Reshaping a minibinder for a Dictyobacter amino acid-binding protein

The surface this binder covers is a patch of strands and bordering loops on an amino acid-binding protein from Dictyobacter, with valines and prolines lying among charged side chains. The binder, 64 residues long, faces it with two helices. Every structure and outcome here is a model's prediction, untested by experiment.

Target sequence: MTTHKRLVLALQPDMLAICRLEPTAHISEDILNGNFVAITKTNEELSIICPQDNIPEEVIYTKGWRCLRIEGPFSHDTSGILASVLTPLANAHLSVFTTTTFDTGHILIKEENLNHAIQLLTQTGHVIRSENKVTVPYAIQ

Starting binder: NEFAEMLKELLETILKSVKKEGESIEEAIEFAEVLVKVFKQEGLSEEEAEQYMEEFLEKLKALQ

Here is the predicted structure of the unmutated complex.
Amino acid sequence: MTTHKRLVLALQPDMLAICRLEPTAHISEDILNGNFVAITKTNEELSIICPQDNIPEEVIYTKGWRCLRIEGPFSHDTSGILASVLTPLANAHLSVFTTTTFDTGHILIKEENLNHAIQLLTQTGHVIRSENKVTVPYAIQ
Amino acid sequence: NEFAEMLKELLETILKSVKKEGESIEEAIEFAEVLVKVFKQEGLSEEEAEQYMEEFLEKLKALQ
Repeated sequence: MTTHKRLVLALQPDMLAICRLEPTAHISEDILNGNFVAITKTNEELSIICPQDNIPEEVIYTKGWRCLRIEGPFSHDTSGILASVLTPLANAHLSVFTTTTFDTGHILIKEENLNHAIQLLTQTGHVIRSENKVTVPYAIQ
Repeated sequence: NEFAEMLKELLETILKSVKKEGESIEEAIEFAEVLVKVFKQEGLSEEEAEQYMEEFLEKLKALQ
């Protein structure tokens, strides 16, 4: 069996909110302002992830989410990449929200759990980049 | 400067993982390439990045 998939994850600067709207709700184009916006529409709901300073009026939301972006590598074996990030978090019972895009996956973690999540992920072998530091696996020390 | 030291230590750890734990050479190179890319975004100079990657590849080749 392969040892494990080591990834570089980048902590994004924005504090995000996850909003729930009715499927038929009108969205102002202003919702697209900001560095991160994800919109998912189904027949059951309209879900929006956006900067928490840009939450639509009169919606149900949760806020205080930080985002870890998967930077790679994405070489010849992409299976299990998301699992390698989610499994250690799930084993510690941390609440997460995920969204994947054409380029990569994004893991949302509540701000109060962020330091614990970084510790767990680095213990797994991942490297976490943030604004002015890189957190490395503890065993490297 | 501090990022250069961190990158150097990370690359050495990757070498140890290949040598001691038998991790794939190909996977080690791919991981190192992502690390170098990210550290250049954090301010590591192109010259330092190329130097450390070259040293890493030479040491990695010597493990074969």

Each step makes one or more replacements in the incumbent, the best binder so far.

Consider T13->H, in the binder's first helix. Does it raise, lower, or preserve binding? It is predicted to preserve it. Threonine only grazes target I140, whereas histidine rests against it and hydrogen bonds to target R6. The added contacts bring no clear benefit, and the starting design remains the incumbent.

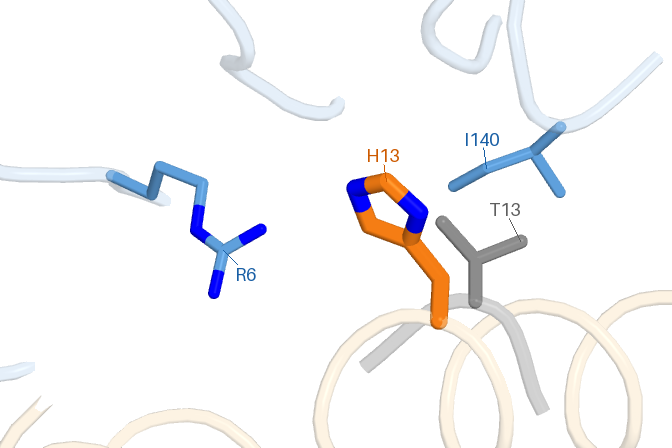
T13->H beside target R6 and I140, with the old side chain gray, the new one orange and target residues blue. Each close-up shows one of several predicted models, with close polar atoms joined by dashes; the text goes by what most predictions agree on, which may be fewer bonds.

Is K16->E/V34->F a neutral change as far as binding goes? No, it is modelled as beneficial, and both replacements are kept. Binder position 34, in the second helix, lies against target V8, E71, G72 and P73 before and after, and a ring plausibly covers that patch more fully than valine. Position 16 makes no lasting contact, but its charge reversal could also contribute.

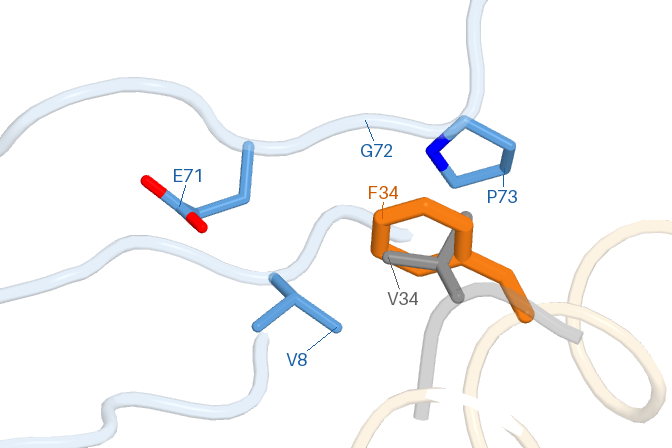
V34->F with target V8, E71, G72 and P73.

Does Q41->E reduce the binder's affinity for the target? No, predicted affinity increases, giving a new incumbent. The second-helix glutamine only brushes target R129, while glutamate, similar in size but negatively charged, forms a salt bridge with it. That pairing is the likely source of the gain.

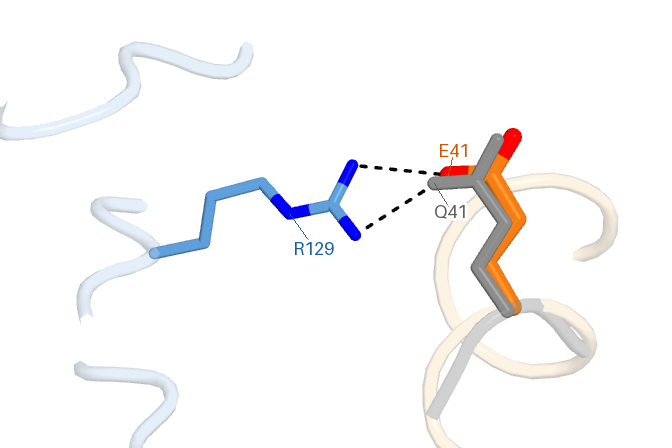
Q41->E with target R129.

True or false: compared with the incumbent, F31->I changes binding very little. False; predicted binding deteriorates sharply, and F31 stays. From the second helix, this phenylalanine lies across target R6, L7 and P73. The variant cannot be placed reliably on the target, so its contacts are unknown, but a shorter, branched side chain probably cannot fill the ring's place.

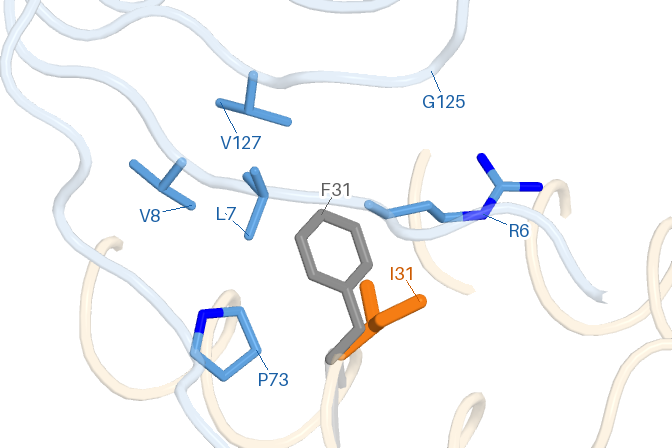
F31->I, overlaid on the earlier design's pose, with target R6, L7, V8, P73, G125 and V127.

Should E27->A/E42->L go into an affinity-maturation round? No; the pair is expected to undermine binding severely. It removes two acids from the second helix: E27, which skims target T3 and H4, and E42, which forms a salt bridge with target R129 and leans on V134. Lost charge attraction is a reasonable suspect, but no dependable bound structure emerges, and neither replacement can be singled out.

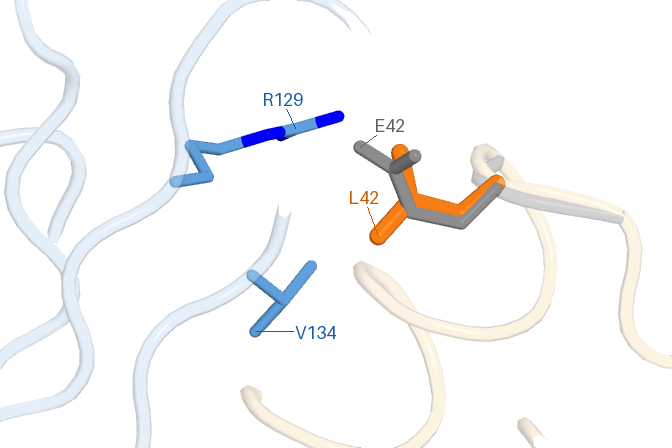
E42->L, overlaid on the earlier design's pose, with target R129 and V134.

Consider F34->Y/F39->M. Does binding rise, fall, or hold? In the model it falls, and the pair is dropped. Tyrosine still covers target V8, G72 and P73 and hydrogen bonds to the backbone of E71. Farther along the second helix, methionine gives up F39's light touch on target V134, and binder L35 loses target V127. The new bond may not repay the cost of taking a hydroxyl out of water, though the thinner packing could matter as much.

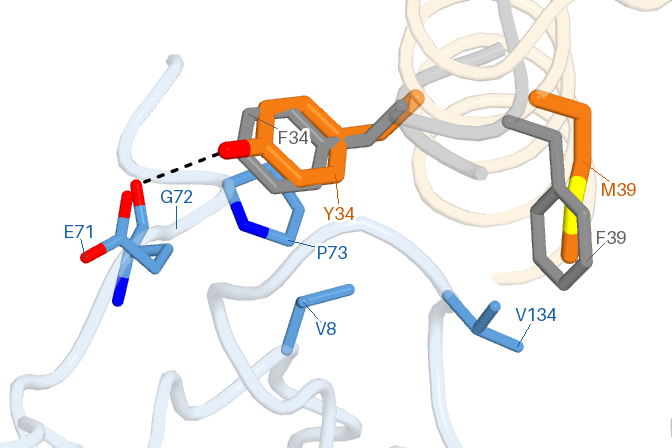
F34->Y/F39->M with target V8, E71, G72, P73 and V134.

Is M6->W/E42->R neutral for binding? No, it is predicted to be highly detrimental, so the incumbent stands. In the first helix, tryptophan presses on target N132, K133 and V134, where methionine only grazed V134 and V136. Arginine reaches the target backbone at S130 and E131, but puts a positive charge beside R129 in place of a salt bridge. The binder shifts, and its E41 loses the bridge to target R129 too. Repulsion is a likely cause, perhaps compounded by the bulky tryptophan.

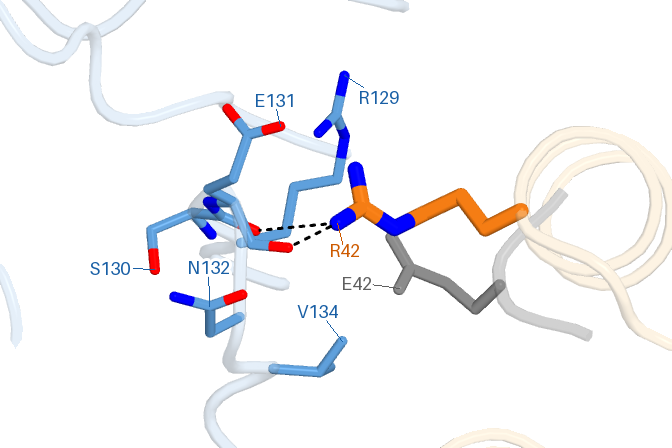
E42->R with target R129, S130, E131, N132 and V134.

Does E27->S/F34->Y reduce affinity? Yes, computed affinity drops steeply, and neither replacement is kept. Tyrosine again bonds to the backbone of target E71, while serine retains only a faint contact with target H4. These small differences do not explain so large a loss, although both the tyrosine and the removal of the acid at binder position 27 have appeared in earlier setbacks.

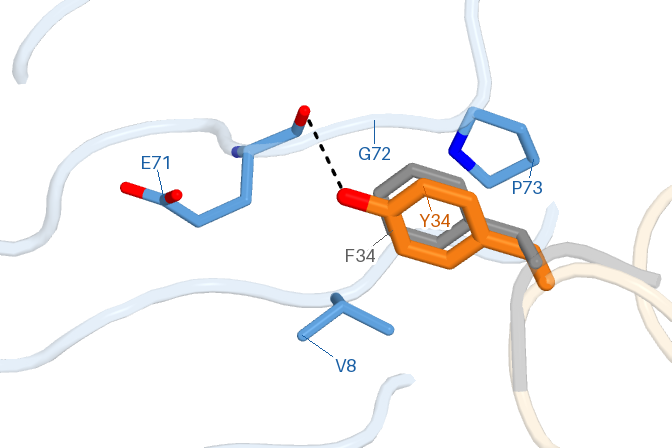
F34->Y with target V8, E71, G72 and P73.

True or false: E27->R/E30->S leaves binding close to the incumbent's. False; modelled binding deteriorates greatly, and the pair is discarded. Binder E30 had rested on target P73 and S75, and E27 had lain near target T3 and H4. The variant has no trustworthy placement. Removing two acids and adding a base may suit the neighbourhood of target K5 and R6 poorly.

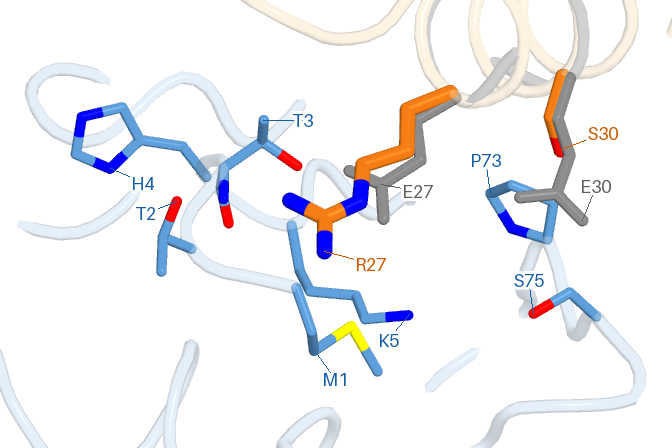
E27->R/E30->S, overlaid on the earlier design's pose, with target M1 through K5, P73 and S75.

Should L10->V/F34->V be taken into affinity maturation? It is optional; predicted binding is about the same, and the incumbent stays. In the first helix, L10 touches target V127, V136, P137 and I140, of which valine keeps only V136. Binder V34 holds target V8 and P73 but lets go of E71 and G72, while binder I14 gains target R6. The contacts do not readily explain the tie; one replacement may offset the other.

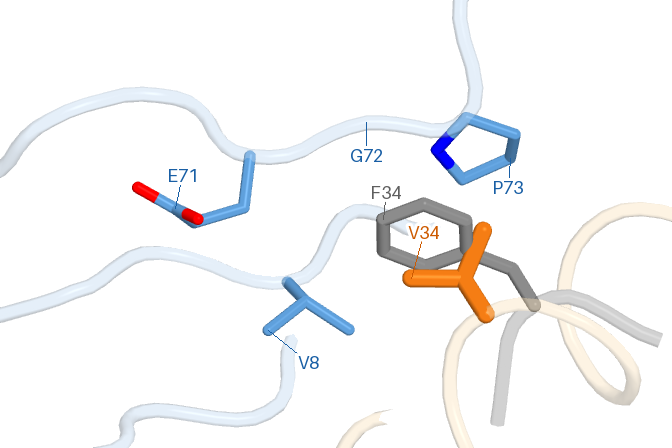
F34->V with target V8, E71, G72 and P73.

Consider L10->V/T13->H. Does it raise, lower, or preserve binding? It raises predicted binding, and both replacements go forward. Valine keeps target V127, V136 and P137, while histidine hydrogen bonds to target R6 and settles against P137, Y138 and A139. Binder I14 and E23 also come to rest on target R6, though binder S17 loses its hydrogen bond there. Since histidine alone made little difference, the smaller valine may be letting the first helix seat differently.

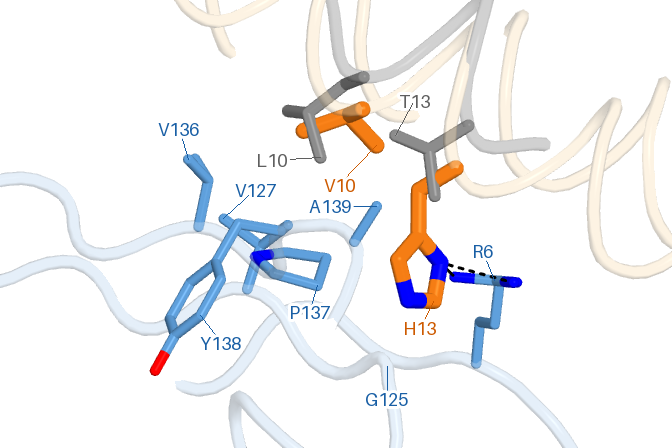
L10->V/T13->H with target R6, V127 and V136 through A139.

Is M6->Q/E27->D a neutral change? No, it is computed to benefit binding and becomes the incumbent. Glutamine preserves methionine's contacts with target V134 and V136 and adds a hydrogen bond to the V134 backbone. Aspartate keeps the negative charge but loses the salt bridge that E27 by now makes with target K5, and binder E30 loses a bond to the backbone of target S75. The glutamine's bond is the more evident explanation, but it is never tested alone.

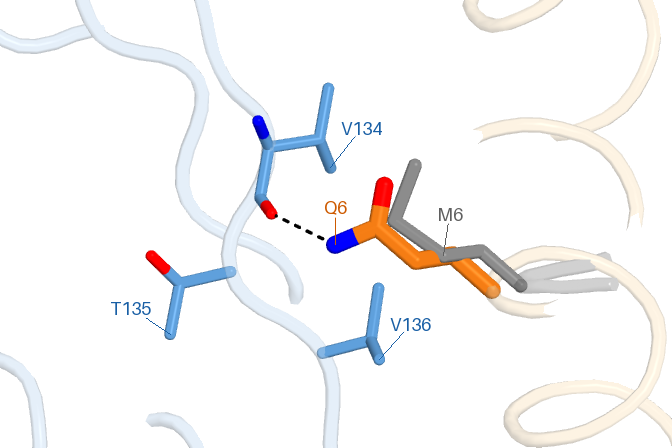
M6->Q with target V134, T135 and V136.

Does S17->D reduce the binder's affinity? Yes, modelled affinity decreases, so serine stays. This first-helix residue had hardly reached target R6, and aspartate forms a salt bridge with it, while binder E23 stops resting against that arginine. Perhaps the new acid disturbs an arginine that already has partners; a salt bridge need not be a net gain.

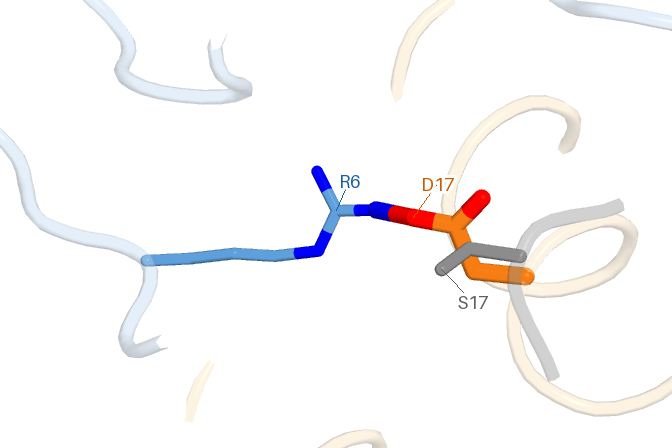
S17->D with target R6.

True or false: next to the incumbent, I14->T/L35->V changes binding very little. True, by prediction, and the pair is not adopted. Threonine keeps isoleucine's contact with target R6 and adds a hydrogen bond, but binder H13 loses its own bond there. In the second helix, valine only skims target V8 and V127, where leucine sat firmly on V127. Gains and losses may cancel.

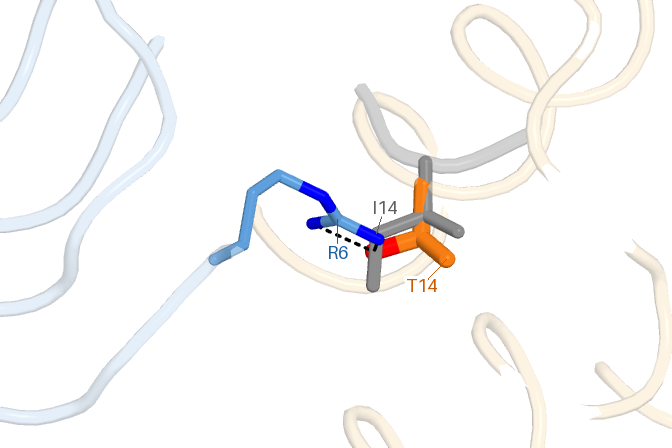
I14->T with target R6.

Should I14->T/S17->G go into an affinity-maturation round? Yes; it is expected to boost binding, and both replacements are kept. As with their predecessors, threonine rests on target R6 and glycine scarcely meets it. Elsewhere, the backbone of binder H13 gains a hydrogen bond to target R6 and binder D27 forms a bridge with target K5, although binder F31 loses target V8 and V127. Smaller side chains may give the arginine room to approach the helix backbone.

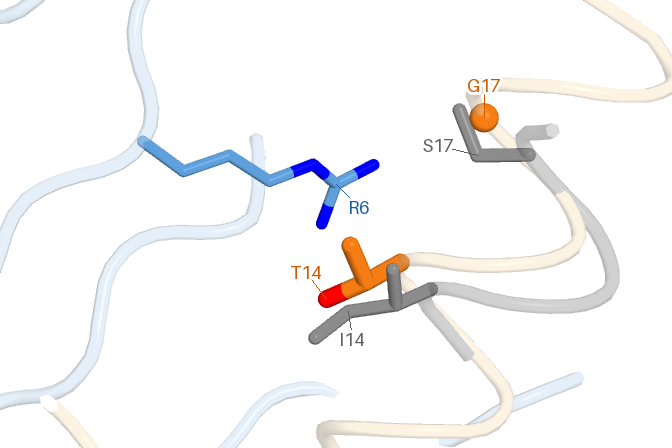
I14->T/S17->G with target R6.

Consider V10->I/L35->M. Does it strengthen, weaken, or preserve binding? It weakens it in the model, leaving the incumbent in place. Isoleucine meets the same target V127, V136 and P137 as valine, and methionine adds target V8 to V127. However, binder V38 loses target V8, and binder F39 and E42 lose target V134. The longer side chains may prop their neighbours away from the surface.

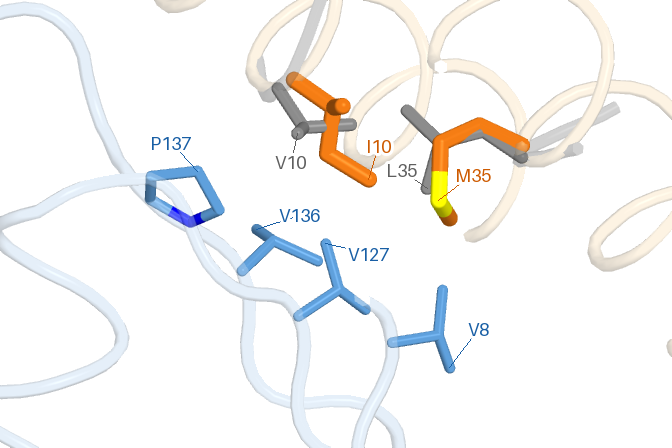
V10->I/L35->M with target V8, V127, V136 and P137.

Is E21->R/F34->W neutral as far as binding goes? No, it is predicted to be detrimental and is set aside. Late in the first helix, E21 only brushes target T2, whereas arginine brings a like charge near target R6. Tryptophan covers the same target V8, E71, G72 and P73 as phenylalanine. Repulsion, excess bulk or both could be responsible.

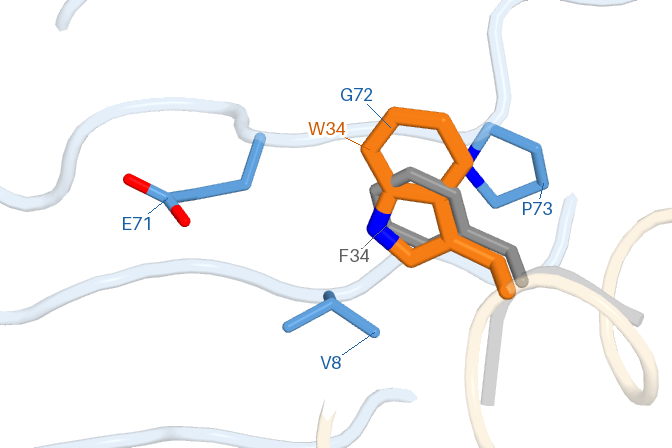
F34->W with target V8, E71, G72 and P73.

The best design overall is the incumbent carrying M6->Q/L10->V/T13->H/I14->T/K16->E/S17->G/E27->D/V34->F/Q41->E. It is predicted to bind far better than the starting design, with a confidently modelled interface.

Final binder: NEFAEQLKEVLEHTLEGVKKEGESIEDAIEFAEFLVKVFKEEGLSEEEAEQYMEEFLEKLKALQ

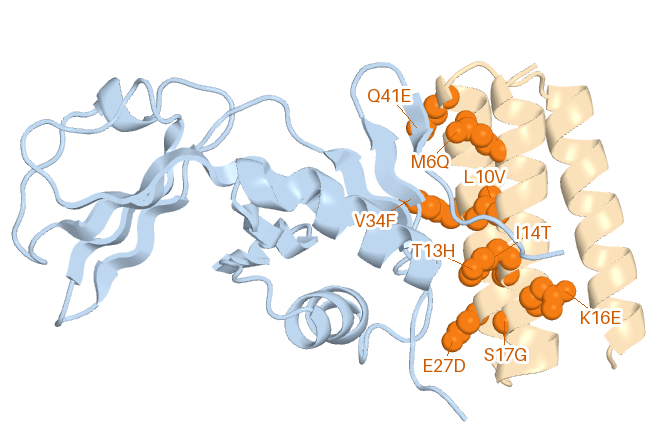
The final complex, with the target pale blue, the binder pale orange and side chains that differ from the start as orange spheres.

What, then, does this target want? The predictions favor a nonpolar centre on the binder's second helix: F31 against target R6 and L7, F34 over target V8 and E71 through P73, and L35, V38 and F39 on the target's valines. The case for phenylalanine is clearest at position 31, as valine at 34 is tolerated in one pairing. They also favor acids on either side, with binder E41 and E42 at target R129, binder D27 at target K5, and binder E30 hydrogen bonding to target S75 and H76.

On the first helix, the predictions favor a combination: binder Q6 bonding to the backbone of target V134, a compact V10 on target V127, V136 and P137, and binder H13 with the small T14 and G17 around target R6. They disfavor isoleucine at binder position 31 and aspartate at 17. On the less certain evidence of paired replacements, they also argue against losing the acids at 27, 30 and 42, placing positive charge near target R6 or R129, and using tyrosine or tryptophan at 34.